User: The target is a nitroreductase domain-containing protein from Gammaproteobacteria.

Target sequence: MEDVNIPDIDFVLSSTRSVRKKLDYSRPISEEDLIDCINLAVQAPTGIIGENWRFLILTDKDRKADIATLYREILIEISSSQGIILKSSHLALMDRLHEIPCMIFVLAIGEPGSSVSEQVGFFGSILPAAWSLMVAMRARGIGTTWTSLLTSKSDDIAKILKIPEGVTQTVMFPAAYTLGAVLRPAVRKPAEDLIHWNSWDKLTSNPT

Starting nanobody, numbered sequentially along the chain: EVQLVESGGGLVQAGGSLRLSCVASGIIVVLEEIAWYRQPPGNERDWVATIGGDLTKYADSVKGRFTVSRDNAKNTLYLQMNSLEPEDTATYYCWDYEDDIWGQGTLVTVSS

The two are predicted to dock like this:
């Protein structure tokens, strides 16, 4: 294996998170940066079926406004129906989403099957590419938010974006260069609490 | 807008204890991830501890001596500091990750 700079890889992997504040709404995202990031994203594993990913890049003002309206409706419905108070960062993004320089829709040609196994294969061939895209953008100073909320209104999204039948919507990334956003690793359970060795609920690698 | 106010600082003898408070006020939102930082005199801010959801993480220098807790009813984050050492002397700040907002700080002085 070739040498890589492990500290840089570990830093990017451990600190890439959604960015909803400190976004530069005045700076367009360069087409070169988008293409470079998507070229990296499509190095993600494909399943037996092969490549079925598509990326819809939205910069059009009127369509962004339509998407932003739907996003607001979804958040308000979740808050009211579930009694959840929205985080200040979610409100900040919601208030300015129509001004975001770029929205990236990660799409898959085809539809998931009904079984868990088929869905694992289908989304497992798309969502790794979406994650790689998020990481590649973060490495270039582009803040994004991972959201699947729009899928609850996928018919409306398809009408706005002219997405044909037989194309599955997954995640969308509102994207902008950052203005000094601070990204820190989240607090997570340590790996020792998450590992099962050789069989379920075997909490040590030792044979005994 | 969210505002954070620290309190509970003061002068304490080495080996003693203090509890700091961080109260959020203003427009009410859920504070999910809050950290404590400290700035020793003439030095940069150092990370102390973070609470995110039900999980906590501590800097090695305070592990076992400091405990972070939360009272959601009071919208307050606490830092319990035990077995204090002179090296713990600093201005202590709370920081809201989601909003990128700092409090004004509370001074802790640990005398030998």
């Amino acid at each position: 294996m070739e040498d890589v700079n492990i500290p840089d890889i570990d830093f990017v992997l451990s600190s890439t998170r959604s960015v909803r504040k400190k976004l530069d709404y005045s700076r367009p995202i360069s087409e070169e940066d988008l293409i470079d990031c998507i070229n990296l994203a499509v190095q993600a594993p494909t399943g037996i079926i092969g490549e079925n990913w598509r990326f819809l890049i939205l910069t059009d003002k009127d369509r962004k406004a339509d998407i932003a309206t739907l996003y607001r409706e979804i958040l308000i419905e979740i808050s009211s129906s579930q009694g959840i108070i929205l985080k200040s960062s979610h409100l900040a993004l919601m208030d300015r989403l129509h001004e975001i320089p770029c929205m990236i829709f990660v799409l898959a040609i085809g539809e998931p099957g009904s079984s868990v196994s088929e869905q694992v294969g289908f989304f497992g061939s798309i969502l790794p590419a979406a994650w790689s895209l998020m990481v590649a953008m973060r490495a270039r100073g582009i803040g994004t938010t991972w959201t699947s909320l729009l899928t609850s209104k996928s018919d409306d999204i398809a009408k706005i974006l002219k997405i044909p039948e037989g194309v599955t919507q997954t995640v969308m990334f509102p994207a902008a260069y950052t203005l000094g956003a601070v990204l820190r690793p989240a607090v997570r359970k340590p790996a020792e609490d998450l590992i099962h060795w050789n069989s379920w609920d075997k909490l040590t690698s030792n044979p005994t | 807008e969210v505002q954070l106010v620290e309190s509970g600082g003061g002068l304490v003898q080495a080996g003693g204890s203090l509890r700091l408070s961080c109260v959020a006020s203003g427009i009410i939102v859920v504070l999910e991830e809050i950290a404590w930082y400290r700035q020793p005199p003439g030095n940069e801010r150092d990370w102390v501890a973070t609470i995110g959801g039900d999980l906590t993480k501590y800097a090695d220098s305070v592990k076992g001596r400091f405990t972070v807790s939360r009272d959601n009813a009071k919208n307050t984050l606490y830092l319990q500091m035990n077995s204090l050492e002179p090296e713990d002397t600093a201005t202590y700040y709370c920081w809201d990750y989601e909003d990128d907002i700092w409090g004004q700080g509370t001074l802790v002085t640990v005398s030998s």

All structures and binding effects discussed here are computed, not measured.

The first step is V30M with G53N. The binder's V30, in CDR1, grazes target I85, while G53, in CDR2, has no lasting contact. Is the predicted hold firmer?

Expert: No, far less firm, with no reliable pose. Such sparse contacts don't explain the drop, and the starting design remains the current lead.

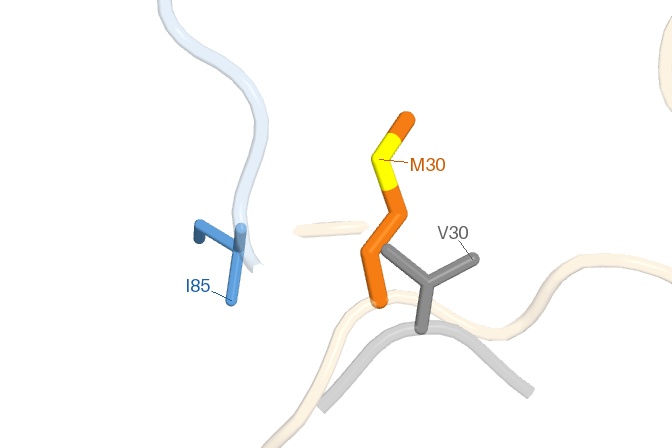
V30M near target I85, with old side chains gray, new ones orange and target residues blue. These views use one predicted model apiece and draw its polar contacts as dashes; a bond that most other predictions lack is treated as absent in the text.

User: Next come T50P and L55G in CDR2. T50 rests on target V187, and L55 lies along V187, R188 and K189. What happens to predicted recognition?

Expert: It suffers greatly, and the binder's placement becomes uncertain. Glycine removes a nonpolar surface and proline may distort the strand, so either could be responsible. Neither is kept.

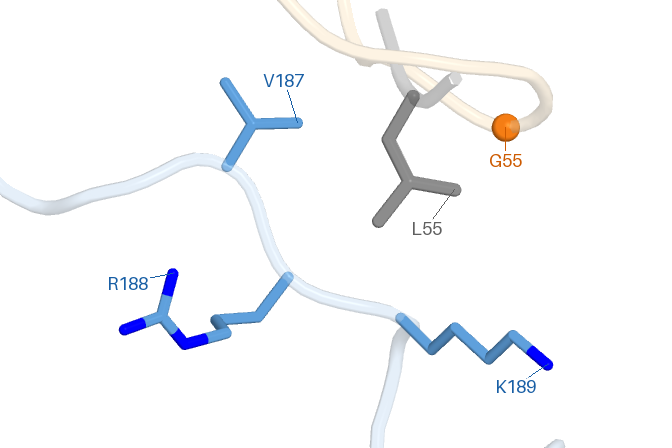
L55G laid onto the earlier pose, beside target V187, R188 and K189.

User: E33, in CDR1, forms a salt bridge with target R17, and L55 covers target V187 to K189. Do E33Q and L55I together improve predicted binding?

Expert: No, they are a large regression, without a credible pose. Glutamine lacks the charge that suits arginine, and isoleucine's branching may fit the target loop less well. The current lead stands.

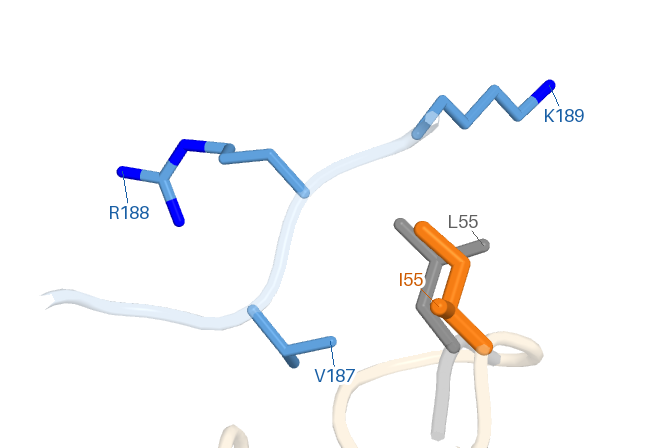
L55I with target V187, R188 and K189.

User: Take T50G, Y97F and D99E. T50 touches target V187. In CDR3, Y97 contacts target R17 and L183, while D99 pairs with K21 and hydrogen-bonds to S88. Is this a stronger predicted partner?

Expert: No, a much weaker one, so it is dropped. No dependable pose emerges to show whether the lost threonine side chain, missing tyrosine hydroxyl or longer acid matters most.

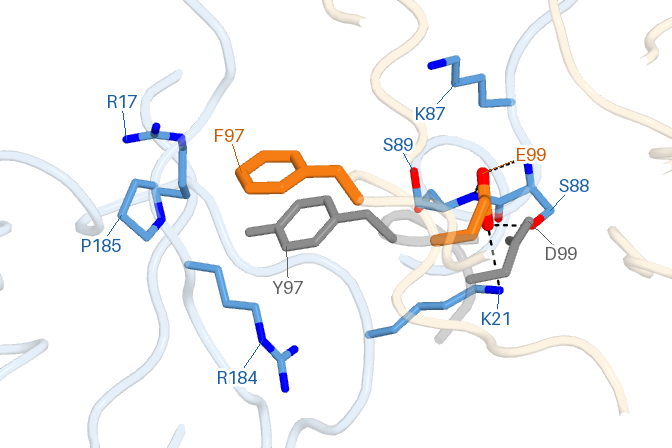
D99E and Y97F among target residues including R17, K21, S88 and P185.

User: In CDR1, I28 brushes target I85, V29 sits against S88 and E33 pairs with R17. Might I28F, V29Y and E33G be expected to bind more poorly?

Expert: Yes, far poorer binding is expected, with no clear placement. Two new rings could crowd the target, and glycine cannot form the salt bridge. All three are discarded.

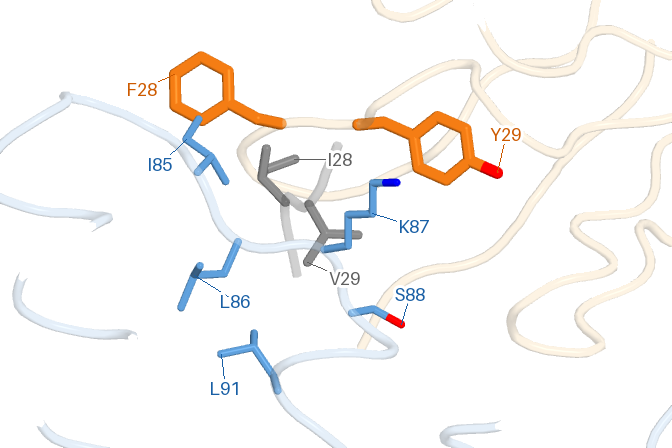
I28F and V29Y laid onto the earlier pose, near target I85, K87 and S88.

User: Now T50L, E98D and D100L. T50 touches target V187, E98 hydrogen-bonds to S89, and D100, in CDR3, forms a salt bridge with K22. Would predicted binding suffer?

Expert: No, it improves, and this becomes the current lead. The pose shifts: L50 meets target A186 and V187, D98 forms salt bridges with R17 and K87, and L100 lies against K22 and A181, its backbone hydrogen-bonding to K22. The binder's E33 also pairs with target R188, and Y97 hydrogen-bonds to the backbone of target P185, though E32 and W95 each lose some packing.

The shorter acid seems well placed between two positive charges, and the leucines plausibly suit their nonpolar neighbours, but no single mutation can take the credit.

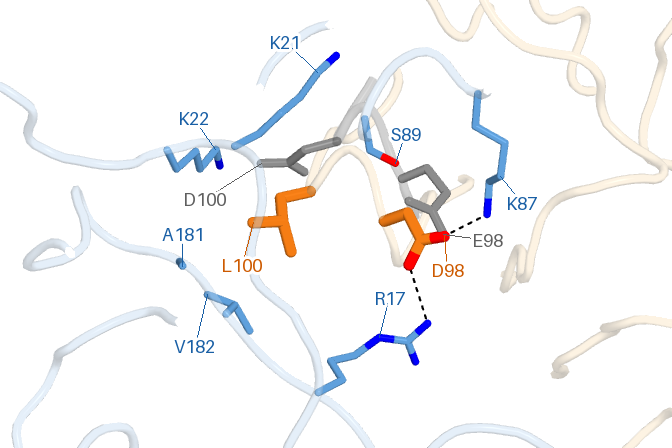
E98D and D100L with target residues including R17, K22, K87 and A181.

User: I27, in CDR1, skims target S88, and D99 bonds to K21 and S88. With I27K and D99H, is the modelled grip firmer?

Expert: No, it is weaker, and neither is kept. K27 finds no steady partner. H99 retains the S88 hydrogen bond but not the K21 salt bridge, and neighbouring D98 trades both its salt bridges for a hydrogen bond to target S89. Losing those charge pairs is a likely cause.

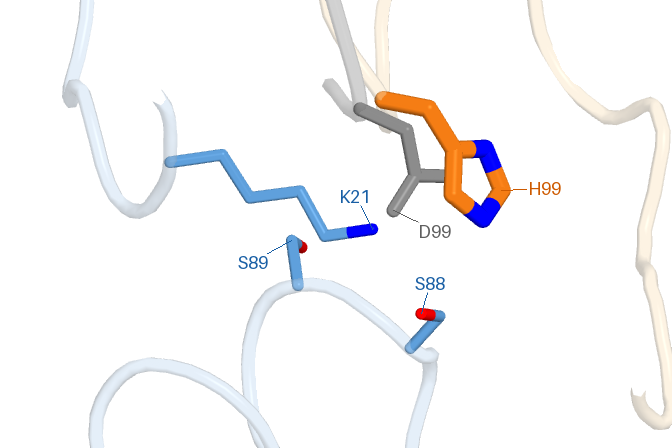
D99H with target K21, S88 and S89.

User: How do I34M and L100F affect predicted recognition? I34, in CDR1, has no stable target contact, and L100 touches target K22 and A181.

Expert: It improves, giving a new current lead. M34 also lacks steady contacts, while F100 spreads across target V19, K21, K22 and A181 to L183. The binder's K57 reaches target V187, although D99 loses its bond to S88. The ring's wider coverage may help, but so might an indirect effect of M34.

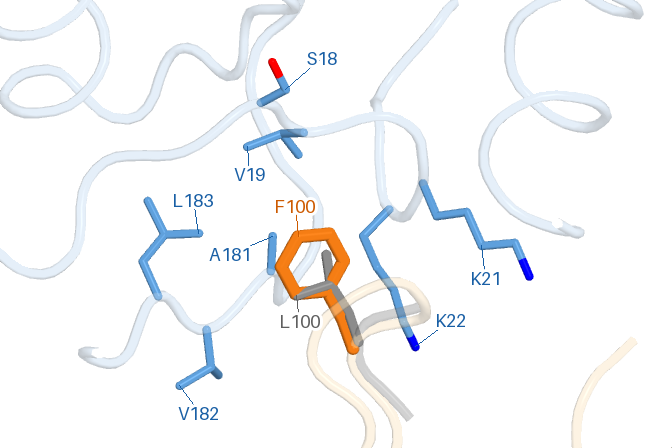
L100F with target V19, K21, K22 and A181 to L183.

User: E33 now pairs with target R17 and R188, and L55 still lines V187 to K189. Is the E33N and L55D variant a predicted improvement?

Expert: No, a severe regression with an unresolved pose, so it is set aside. Asparagine gives up both salt bridges. Aspartate might seem suited to target R188 and K189, but leucine probably serves to cover V187 and the carbon stems of those basic side chains.

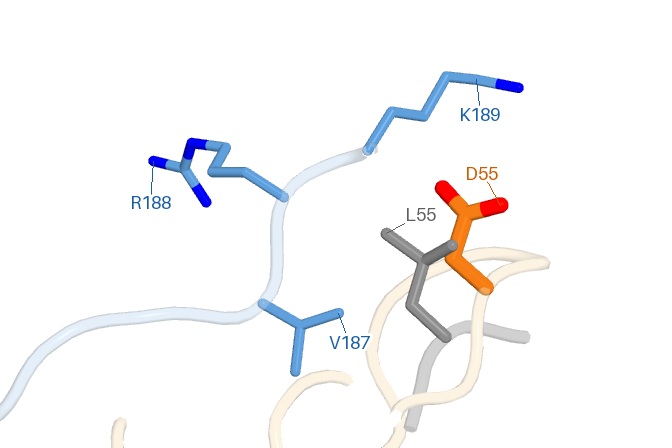
L55D beside target V187, R188 and K189.

User: Consider L55R, Y97W and D99S. L55 covers target V187 to K189, Y97 lies against R17 and R184 to A186, and D99 pairs with K21. Does the target get a stronger predicted partner?

Expert: No, a far weaker one with no trustworthy pose. Arginine brings positive charge to a basic loop, tryptophan changes the ring's size and bonding, and serine removes an acid. Any could contribute, and none is carried forward.

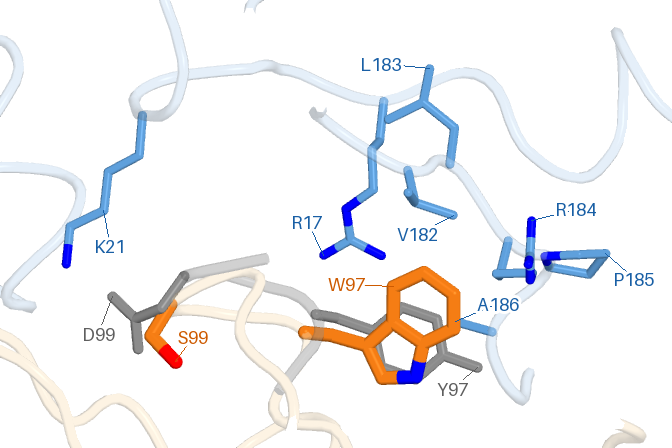
Y97W and D99S laid onto the earlier pose, near target R17, K21 and R184 to A186.

User: L55V and F100S change the leucine along target V187 to K189 and the ring spanning V19, K21, K22 and A181 to L183. Should binding be poorer?

Expert: Yes, much poorer binding is predicted. In a shifted pose, V55 reaches only target V187. S100 hydrogen-bonds with K22 and the V182 backbone but covers less, and the binder's E32 and Y97 lose their bonds to target K87 and P185. The new hydrogen bonds apparently cannot make up for these losses, so the current lead stays.

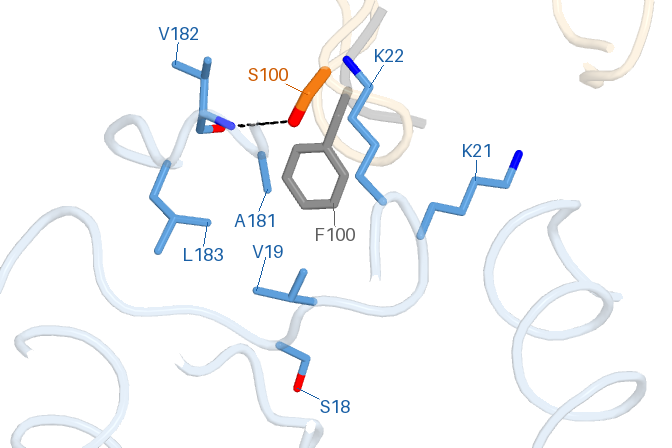
F100S with target residues including V19, K22, A181 and V182.

User: I28 now rests on target L91, E32 in CDR1 pairs with K87, and F100 covers its patch around K22 and A181. With I28T, E32M and F100Y, would modelled binding suffer?

Expert: Yes, heavily, and the variant is dropped. T28 has no lasting contact, M32 only brushes K87, and Y100 misses target V19 and L183. The lost salt bridge and a hydroxyl on a largely nonpolar patch are both plausible causes.

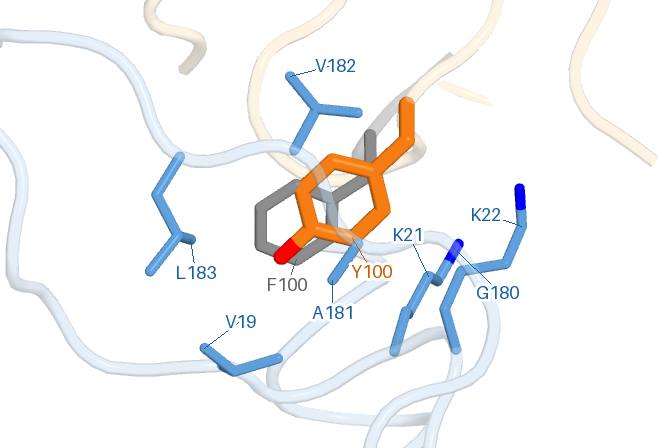
F100Y with target residues including V19, K21, K22 and A181 to L183.

User: What about I28T with F100L, again replacing the contact with target L91 and the ring beside K22 and A181? Is the predicted hold firmer?

Expert: Yes, firmer, and this becomes the current lead. T28 has no steady contact. L100 covers just K22 and A181 but regains its backbone hydrogen bond to K22, and D99 bonds to target S88 again. Those bonds may outweigh the ring's coverage.

Since I28T appears here too, the previous drop more likely came from E32M or F100Y. This design differs from the earlier L100 lead only by I28T and I34M, and contacts don't explain their benefit.

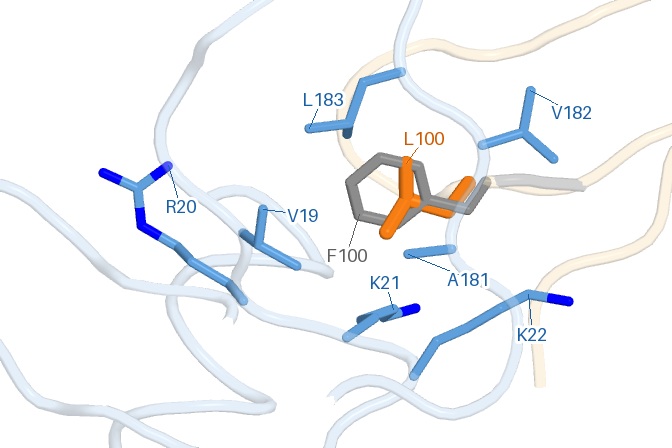
F100L with target residues including K21, K22, A181 and V182.

User: L31, in CDR1, grazes target K87, and I51, in CDR2, grazes V187. What do L31G and I51M do to predicted recognition?

Expert: It looks essentially the same, so the current lead stays. M51 still only skims V187. The G31 backbone hydrogen-bonds to K87, but the binder's E32 salt bridge and L100 backbone bond disappear, so gains and losses may cancel.

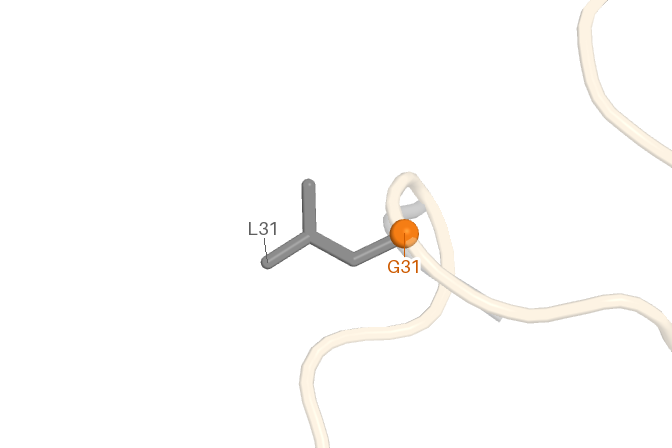
L31G, with no target residue close enough to be drawn.

User: I27 lightly touches target S88, and W95, at the base of CDR3, rests on V182. Are I27V and W95P a predicted improvement?

Expert: No, a large regression, and both are discarded. Neither new residue holds a contact. Despite some new backbone bonds, the binder's Y97 loses its packing against target R17 and P185, and E32 loses its salt bridge. Proline in place of the large ring may leave CDR3 poorly supported.

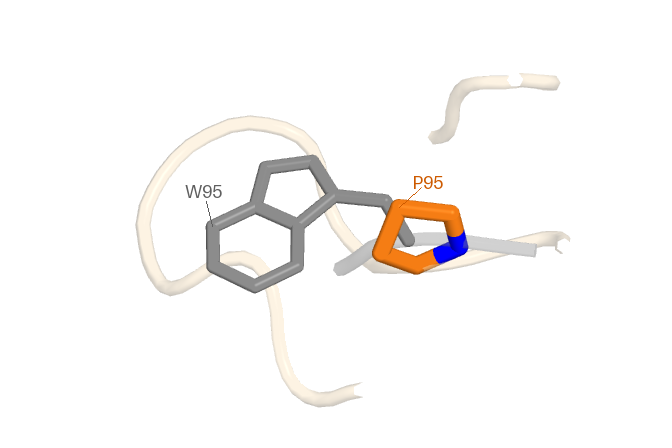
W95P with the old binder laid onto the new pose, and no target residue close enough to be drawn.

User: In CDR2, G52 just reaches target V187, and L55 spans V187 to K189. Do G52E and L55G make a stronger predicted partner?

Expert: No, a much weaker one whose placement is doubtful. Glycine again strips away the leucine's packing, and glutamate may not fit where there was no side chain. The current lead is unchanged.

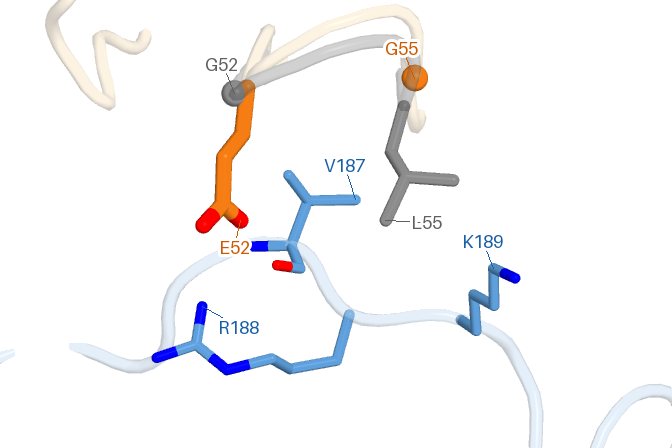
L55G and G52E laid onto the earlier pose, beside target V187, R188 and K189.

User: L50 sits on target V187, and D98 bridges R17 and K87. Might L50F with D98A be expected to bind more poorly?

Expert: Yes, poorer binding is expected, so neither is kept. F50 contacts A186 and V187, but A98 only brushes K87 and S89, and the binder's E33 and Y97 both lose target R17. The acid may help organise the contacts around that arginine, though the larger F50 could share the blame.

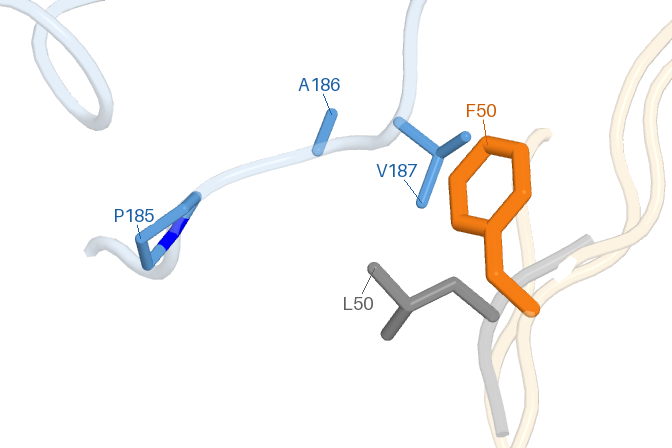
L50F with target P185, A186 and V187.

User: L55 lines target V187 to K189, while Y97 lies against R17 and R184 to A186 and hydrogen-bonds to the P185 backbone. Would L55Y and Y97G hurt predicted binding?

Expert: Yes, badly, leaving no convincing pose. Glycine removes both the ring and its hydroxyl, and tyrosine may be too bulky at position 55. Neither is kept.

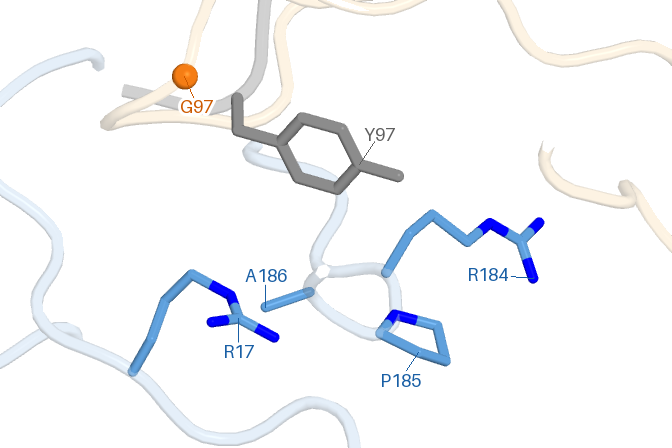
Y97G with target R17, R184, P185 and A186.

User: Which design is best overall, and what does this target want from a binder?

Expert: The best carries I28T, I34M, T50L, E98D and D100L. It has a confidently modelled interface and is predicted to bind far better than the start.

Its sequence: EVQLVESGGGLVQAGGSLRLSCVASGITVVLEEMAWYRQPPGNERDWVALIGGDLTKYADSVKGRFTVSRDNAKNTLYLQMNSLEPEDTATYYCWDYDDLIWGQGTLVTVSS

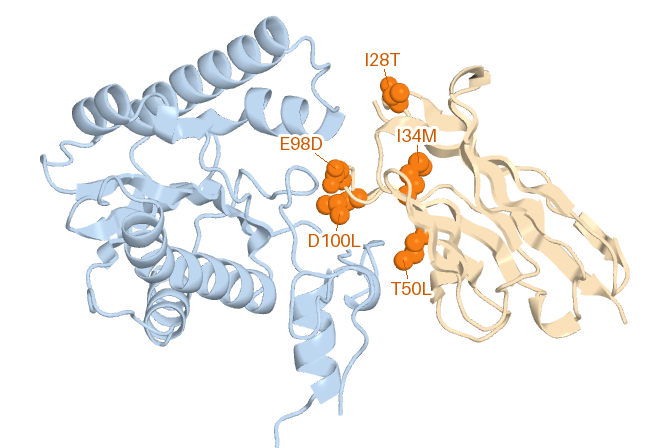
The final complex, with the target pale blue, the binder pale orange and side chains that differ from the start as orange spheres.

The predictions favor acids facing the target's positive charges: binder E32 with K87, E33 with R17 and R188, D98 with R17 and K87, and D99 with K21. Along the target's loop from A181 to K189, they favor nonpolar and aromatic side chains: binder L100 at A181 and nearby K22, W95 at V182, Y97 across R184 to A186, L50 at V187, and L55 along V187 to K189. Phenylalanine also appears workable at position 100.

Because mutations always come in groups, individual roles remain inferences. Still, the predictions argue against neutralising those acids, putting serine or tyrosine at 100, introducing proline at 50 or 95, or replacing L55 or Y97, even with close relatives.